Shaping a nanobody to fit ribosomal protein S10

How can a protein cover an oily surface without stranding the polar groups around it? Ribosomal protein S10 from Blastocystis sp. subtype 3 poses this problem where two helices present leucine and aromatic side chains beside asparagines and a lysine. Burying the former is favorable, while burying the latter is costly unless they find new partners.

The target sequence is MFIKSSKKSQYYILKFTSSNKHAFQNNINKVKVLLQNNNITNFVYSTLPTKKKKYYILRSPHVYKKSIETFEEQIYTSTFKIQIFDSKAYLQLFYLVNFLKQNTPTSVNMTLILSHNV

The starting nanobody sequence is QVQLQESGGGSVQAGGSLKLSCAASGRTFSNYNVGWFRQAPGQDREFVATIGVLGGTRYADSVKGRFTISRDNAKNTGYLQMNSLKPEDTAVYYCAAWRAEYSYDDEESAYWGQGTQVTVSS

Structure prediction before any mutation:
Amino acid sequence: MFIKSSKKSQYYILKFTSSNKHAFQNNINKVKVLLQNNNITNFVYSTLPTKKKKYYILRSPHVYKKSIETFEEQIYTSTFKIQIFDSKAYLQLFYLVNFLKQNTPTSVNMTLILSHNV
Amino acid sequence: QVQLQESGGGSVQAGGSLKLSCAASGRTFSNYNVGWFRQAPGQDREFVATIGVLGGTRYADSVKGRFTISRDNAKNTGYLQMNSLKPEDTAVYYCAAWRAEYSYDDEESAYWGQGTQVTVSS
Repeated sequence: MFIKSSKKSQYYILKFTSSNKHAFQNNINKVKVLLQNNNITNFVYSTLPTKKKKYYILRSPHVYKKSIETFEEQIYTSTFKIQIFDSKAYLQLFYLVNFLKQNTPTSVNMTLILSHNV
Repeated sequence: QVQLQESGGGSVQAGGSLKLSCAASGRTFSNYNVGWFRQAPGQDREFVATIGVLGGTRYADSVKGRFTISRDNAKNTGYLQMNSLKPEDTAVYYCAAWRAEYSYDDEESAYWGQGTQVTVSS
């Protein structure tokens, strides 16, 4: 049986989101230092535009409808795009993800997305 | 706290080899980066090699191809294999350990050993 290998490069997107700006920025800085300490250079960092969600809450239960408060949640998002060229890079990604699962603060969501260049 | 003890230093002829060890006690080594630094008399301490928690290594240009850093987390020990030694490698070699997501030169972030002398004769 012949198996033809694809020559397409494979990459992963490590995505972080949070509504807590300070925890988000601190976490991003720590990830950058972690990558630097391990000489991982096959990544591209990007920041996405801040998403704003608005919430409307009635302040008074009375018949007067003048007491509406508006609350805004700002959602910060950044990504690390990590290129995978060989099995060594894949193994490094595996250890990176496992380390981050244990060390990312609960106020920051982390998602791993597999992708291919088309 | 992490306490570090270097060993394996000594005198060797040019072209020879030495293997330095850095034993850690007090805590598990697995969440720490490990590094080797050296200082010759009258010189600033210089970076030699580092190995991160994920296994990535970095080397100073002056030692690339000759030195190999490694770690054994089960033994809480870091190693520096030094081959093809030159007289300019003569220095006191220090082991350092610091937490995975910090730089070694962050204020008070690193633990340091006492140093071990390496002397390379012509």

Residues are numbered sequentially along each chain, without an antibody numbering scheme. Every structure and binding outcome here is computed, and none is measured. All substitutions are in the binder, and each mutant is compared with the parent, the best design so far.

What happens with Val53→Leu and Tyr102→Glu? Val53, in the CDR2 loop, touches target Phe99 and hydrogen-bonds through its backbone to Asn38. Tyr102, in CDR3, hydrogen-bonds to target Lys30 and, through its backbone, to Asn37. The pair is predicted to be tolerated, with no real change, so the parent stays. Leu53 keeps valine's contacts, while Glu102 keeps only the backbone bond. New contacts elsewhere, including binder Arg99 with target Asn103, may offset the loss.

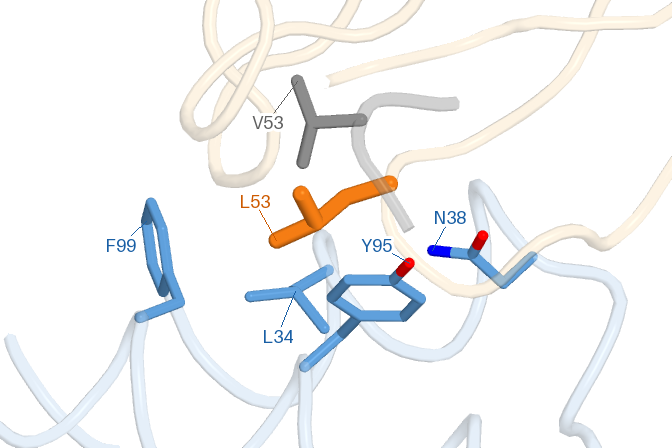
Val53→Leu, with the old side chain in gray, the new one in orange, and target Leu34, Asn38, Tyr95 and Phe99 in blue. In every panel, a dashed line is a polar contact in that particular model; the text follows the consensus of the predictions, so the two can differ.

Can CDR2 take two acids, Leu54→Asp and Gly56→Asp? Leu54 lies against target Asn38, Tyr95 and Leu96, with a backbone bond to Asn38, while Gly56 grazes Asn37, Asn38 and Gln92. The pair is predicted to be severely damaging. No reliable binding arrangement emerges. Burying a charge in leucine's oily place is a plausible cause, though Asp56 may contribute.

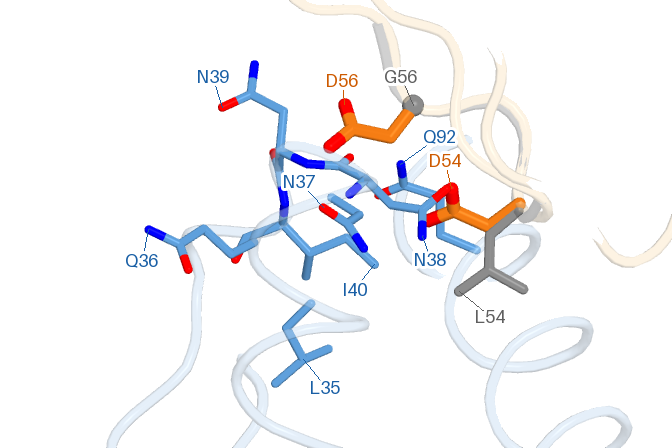
Leu54→Asp and Gly56→Asp near target Asn37, Asn38, Asn39 and Gln92.

What if Gly56→Asp comes with Arg58→Phe instead? Gly56 only skims the target, and Arg58, also in CDR2, rests against target Asn39. Severe damage is predicted, and the binder finds no convincing position. The loop may need glycine's flexibility, or phenylalanine may suit this polar edge poorly.

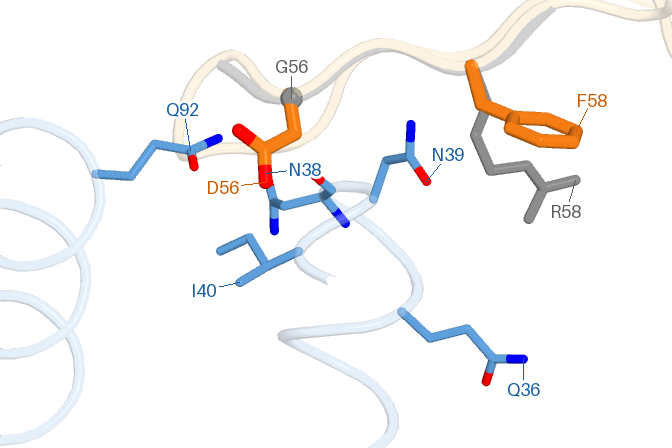
Gly56→Asp and Arg58→Phe near target Asn38, Asn39 and Gln92.

How does Leu54→Thr fare alone, at the contact with target Asn38, Tyr95 and Leu96? It is predicted to be highly damaging. The modelled complex becomes uncertain, probably because the shorter, more polar threonine covers the hydrophobic patch poorly.

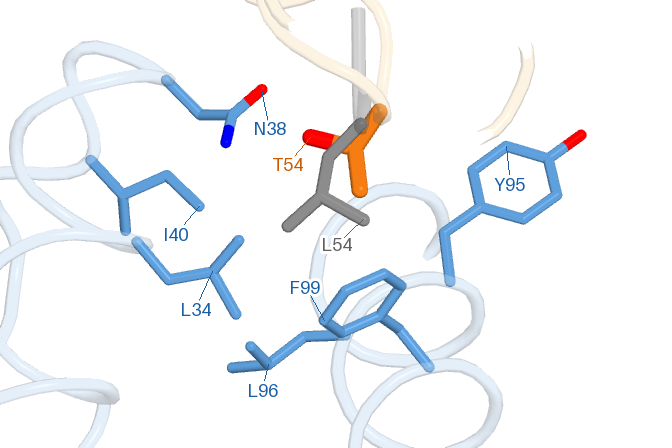
Leu54→Thr beside target Leu34, Asn38, Tyr95 and Leu96.

What about Arg58→Leu with Glu101→Arg? Arg58 meets target Asn39, and Glu101 in CDR3 lies against target Lys30. This mutant is predicted to be severely damaging to binding. It has no dependable placement. Arg101 could repel the lysine, although losing Arg58 may also matter.

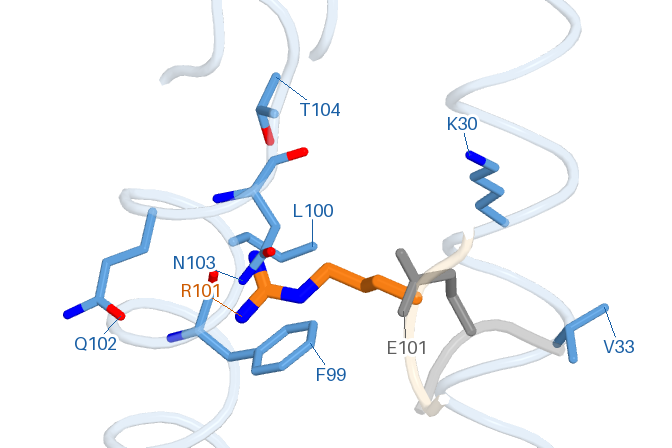
Glu101→Arg near target Lys30, Val33, Phe99 and Asn103.

What does Gly55→Pro do to CDR2, where the glycine backbone hydrogen-bonds to target Asn38? The substitution is predicted to be advantageous, and this mutant becomes the parent. Pro55 gives up that bond and touches target Tyr95, while the Gly56 backbone now bonds to Asn38. The ring may help by stiffening the loop and adding nonpolar contact.

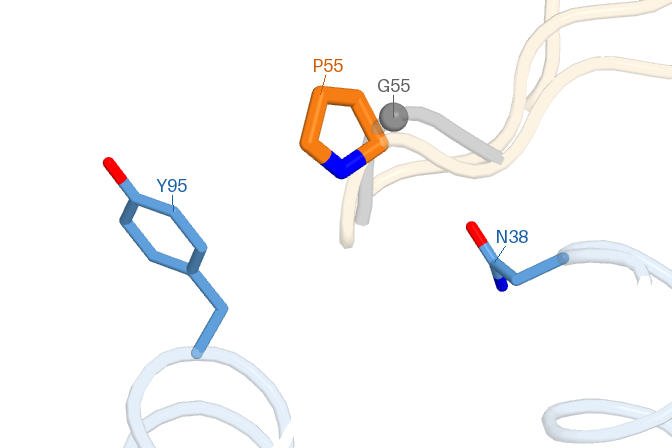
Gly55→Pro beside target Asn38 and Tyr95.

Does side-chain shape matter in Leu54→Ile? In this parent, Leu54 touches target Leu34, Asn38, Tyr95 and Leu96 and retains its backbone bond. The swap is predicted to be strongly damaging. No trustworthy complex results. Isoleucine is similarly oily but branches nearer the backbone, which may fit poorly in this version of the binder.

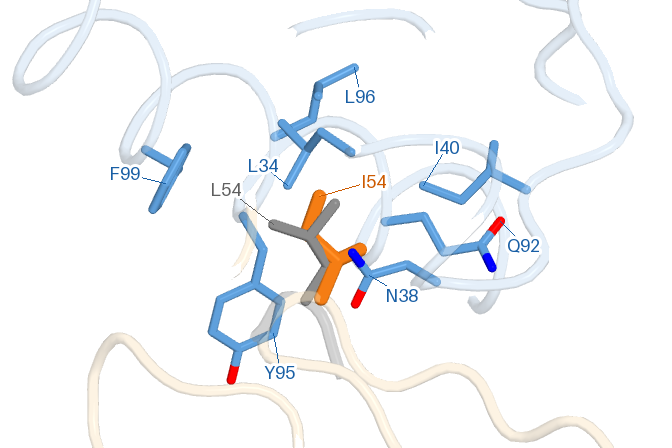
Leu54→Ile among target Leu34, Asn38, Tyr95, Leu96 and Phe99.

What follows from Gly52→Leu and Gly56→Ser in CDR2? Gly52 brushes target Asn37 and Asn38, and Gly56 makes its backbone bond to Asn38. Together they are predicted to be severely damaging. The binder's position is left unresolved, perhaps because an added side chain crowds the asparagines or bends the loop.

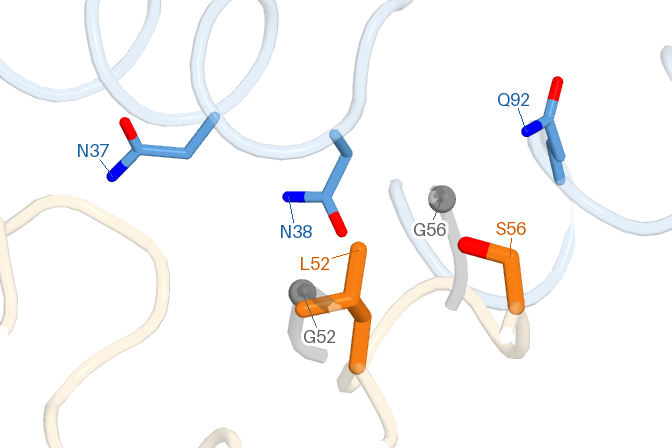
Gly52→Leu and Gly56→Ser near target Asn37, Asn38 and Gln92.

How does an amide compare, in Leu54→Gln, where leucine meets target Leu34, Asn38, Tyr95 and Leu96? The prediction is of heavy damage. No credible arrangement appears. Glutamine has the reach, but its polar tip probably suits these largely nonpolar neighbors poorly.

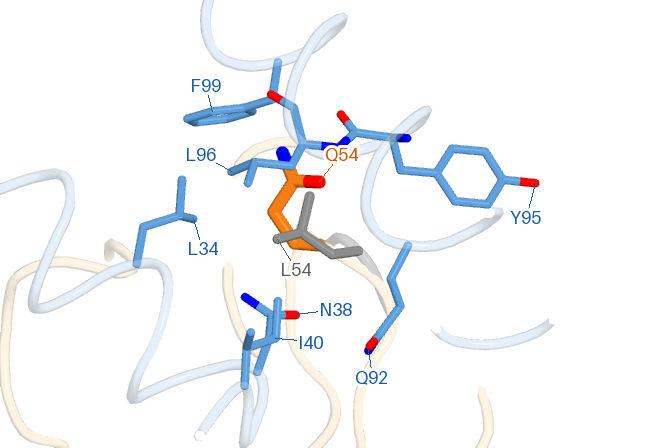
Leu54→Gln among target Leu34, Asn38, Tyr95 and Leu96.

What does shortening an acid do, as in Glu101→Asp? Glu101 now touches both Lys30 and Phe99 of the target. The change is predicted to be very damaging. The complex is no longer well defined. Since the charge is unchanged, glutamate's extra length may be what counts.

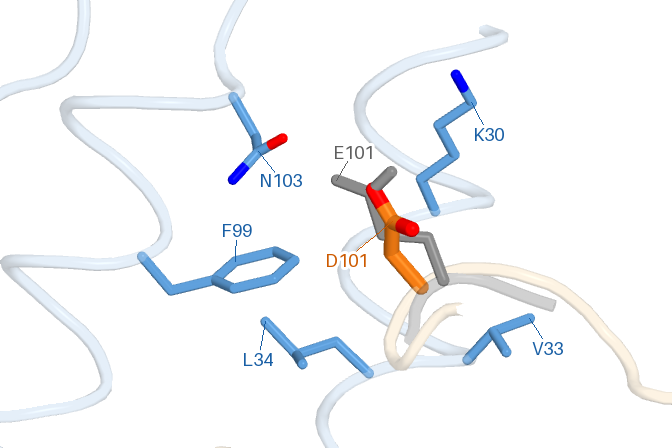
Glu101→Asp near target Lys30, Val33 and Phe99.

What comes of Asn31→Phe in CDR1, where the asparagine scarcely reaches target Phe99? This substitution is predicted to be severely damaging. The binder has no settled placement, and the slight original contact does not explain why.

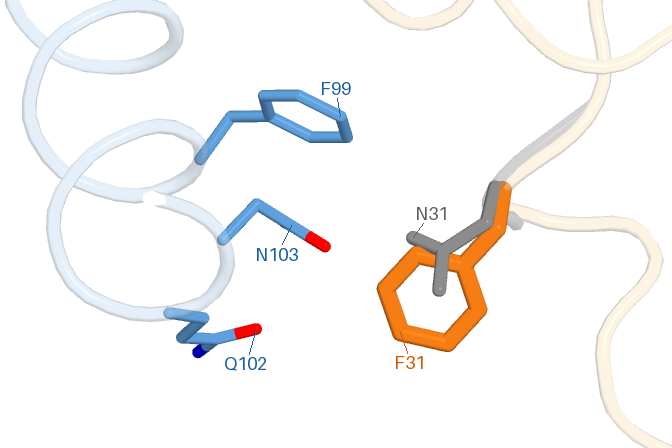
Asn31→Phe near target Phe99, Gln102 and Asn103.

What happens when Leu54→Ile is paired with Ala100→Trp? Leu54 contacts target Leu34, Asn38, Tyr95 and Leu96. Ala100, in CDR3, touches target Phe99 and bonds through its backbone to Asn37. The combination is predicted to be advantageous and becomes the parent, with Pro55 retained.

Ile54 keeps leucine's contacts and adds target Phe99. Trp100 keeps the backbone bond and spans target Lys30, Leu34, Phe99 and Asn103, although binder Pro55 and Tyr102 lose their packing against Tyr95 and Lys30, respectively. Because Ile54 alone was damaging in the same parent, the broad tryptophan ring probably makes the difference.

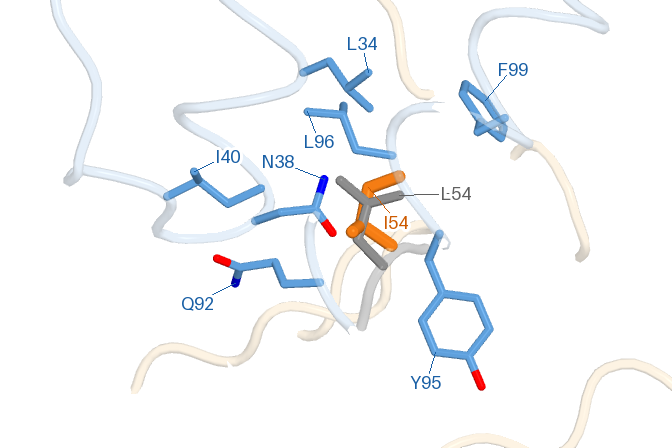
Leu54→Ile beside target Leu34, Asn38, Tyr95, Leu96 and Phe99.

How do Gly56→Arg and Thr57→Ala affect CDR2? The original backbones hydrogen-bond to target Asn38 and Asn39, respectively. The pair is predicted to be greatly damaging. Arg56 bonds to the Asn39 backbone and Pro55 regains Tyr95, but Ala57 has no lasting contact and binder Asn33 leaves target Asn37. The new contacts apparently cannot replace the old network.

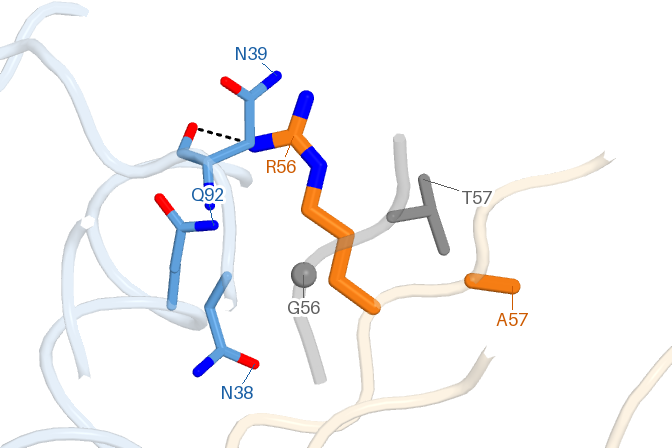
Gly56→Arg and Thr57→Ala near target Asn38, Asn39 and Gln92.

What about Ile54→Leu together with Ser103→Arg? Ile54 sits among target Leu34, Asn38, Tyr95, Leu96 and Phe99, while binder Ser103 in CDR3 lightly touches target Val33 and Asn37. Here the predicted damage is severe. No reliable complex forms in the model. Leucine served in earlier parents, which casts suspicion on the bulky arginine, but neither substitution is isolated.

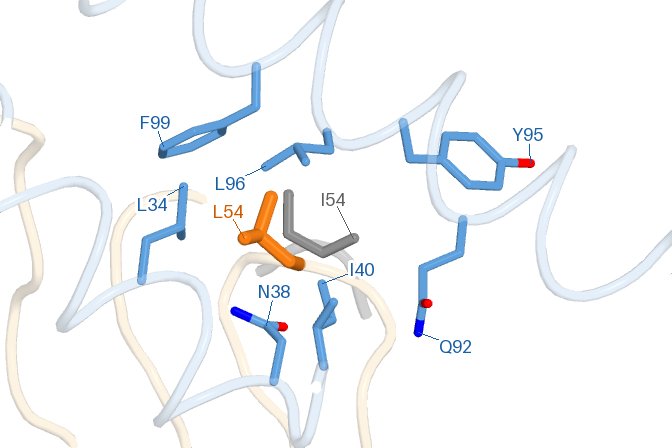
Ile54→Leu beside target Leu34, Tyr95, Leu96 and Phe99.

How does CDR3 respond to Trp100→Phe and Glu101→Asp? Trp100 covers target Lys30, Leu34, Phe99 and Asn103 and bonds to Asn37, while Glu101 touches Lys30. The pair is predicted to be damaging, though less drastically. Phe100 loses only Lys30, with which Asp101 forms a salt bridge. Binder Asn31 gains target Phe99, and Ile54 loses Leu34. The salt bridge seemingly cannot make up for the smaller side chains.

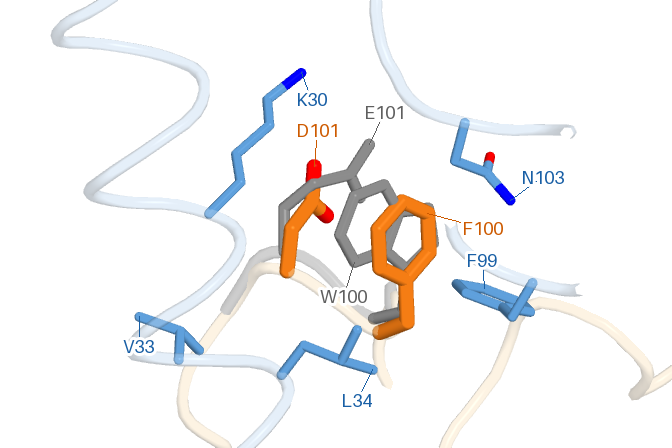
Trp100→Phe and Glu101→Asp near target Lys30, Leu34, Phe99 and Asn103.

What do Asn31→Phe and Pro55→Gly do together? Asn31 only grazes target Phe99 and Asn103, and Pro55 now merely brushes Asn38 and Tyr95. They are predicted to be advantageous, and both pass into the new parent. Phe31 settles against target Phe99 and Gly55 recovers its backbone bond to Asn38, though Ile54 loses Leu34. Either substitution could supply the gain. Phe31 was damaging earlier, so its effect appears to depend on the surrounding residues.

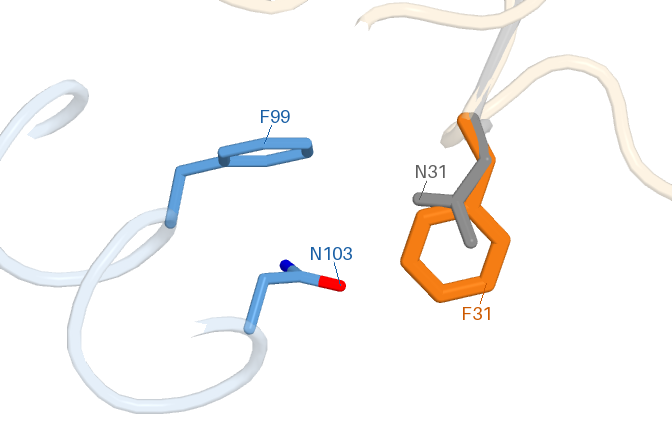
Asn31→Phe beside target Phe99 and Asn103.

What results from Gly52→Asn with Trp100→Tyr? Gly52 lies just within reach of target Asn37 and Asn38, and Trp100 rests on Lys30, Leu34, Phe99 and Asn103. The pair is predicted to be severely damaging. The binder's placement becomes doubtful. Asn52 may crowd CDR2, or tyrosine may cover the patch less well.

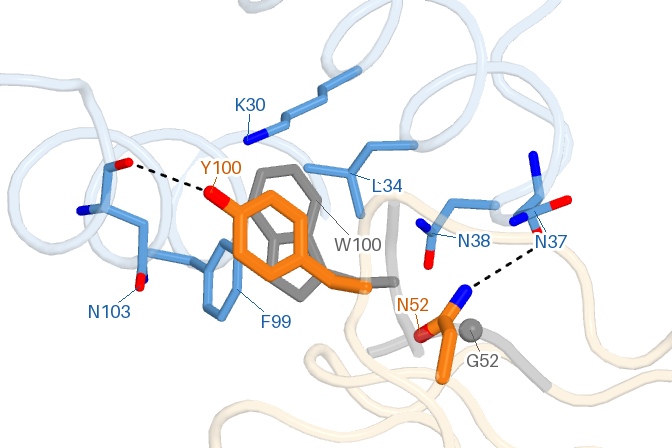
Gly52→Asn and Trp100→Tyr near target Leu34, Asn37, Asn38 and Phe99.

And what does Trp100→Ala do alone, removing the ring from target Lys30, Leu34, Phe99 and Asn103? It is predicted to be heavily damaging. Ala100 makes a backbone bond to Asn37 but packs only against Phe99, which Ile54 no longer reaches. This isolates tryptophan's contribution and suggests that it both covers the surface and helps seat CDR2.

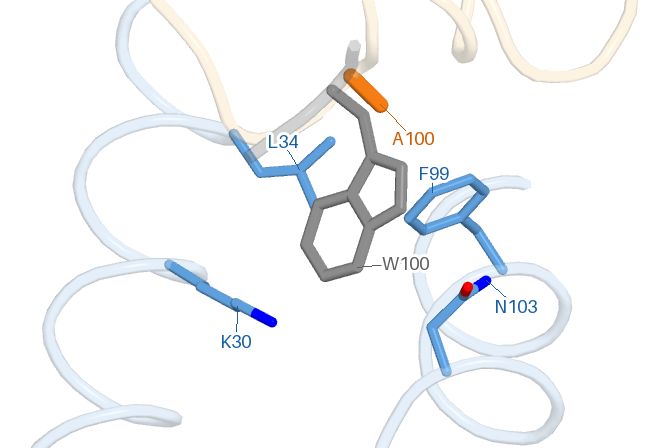
Trp100→Ala beside target Lys30, Leu34, Phe99 and Asn103.

The best design overall carries Asn31→Phe, Leu54→Ile and Ala100→Trp, with glycine restored at position 55. It is predicted to bind far better than the starting nanobody, through a confidently modelled interface.

Its sequence is QVQLQESGGGSVQAGGSLKLSCAASGRTFSFYNVGWFRQAPGQDREFVATIGVIGGTRYADSVKGRFTISRDNAKNTGYLQMNSLKPEDTAVYYCAAWRWEYSYDDEESAYWGQGTQVTVSS

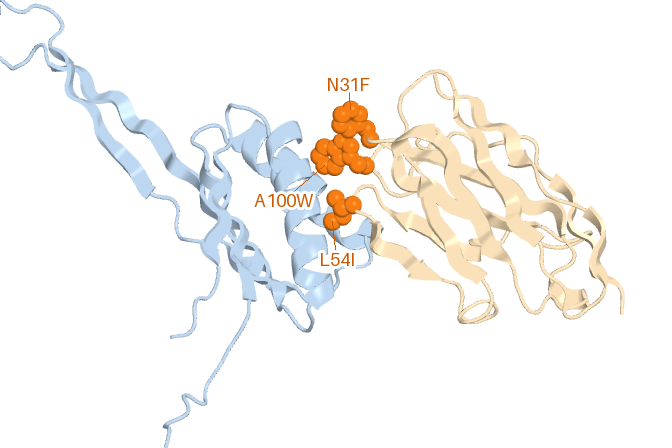
The final complex, with the target pale blue, the binder pale orange, and side chains that differ from the start as orange spheres.

What, then, does this target want? The predictions favor broad nonpolar cover around its Phe99: tryptophan at binder position 100, supported by Val53 and, in the final setting, Phe31. Binder position 54 needs a hydrophobic side chain against target Tyr95 and Leu96, with leucine suiting the early designs and isoleucine working only alongside Trp100.

At the polar edge, the predictions favor backbone hydrogen bonds, from binder residues 53 to 56 to target Asn38, from Thr57 to Asn39, and from Tyr102 to Asn37. They also favor keeping binder Glu101 beside target Lys30 and Arg58 beside Asn39. They disfavor polar residues at binder position 54, a smaller residue at 100, and shortening or reversing the charge of Glu101. Replacing Gly52 or Gly56 also looks risky, although those changes, like the ones at Arg58, were tried only in pairs.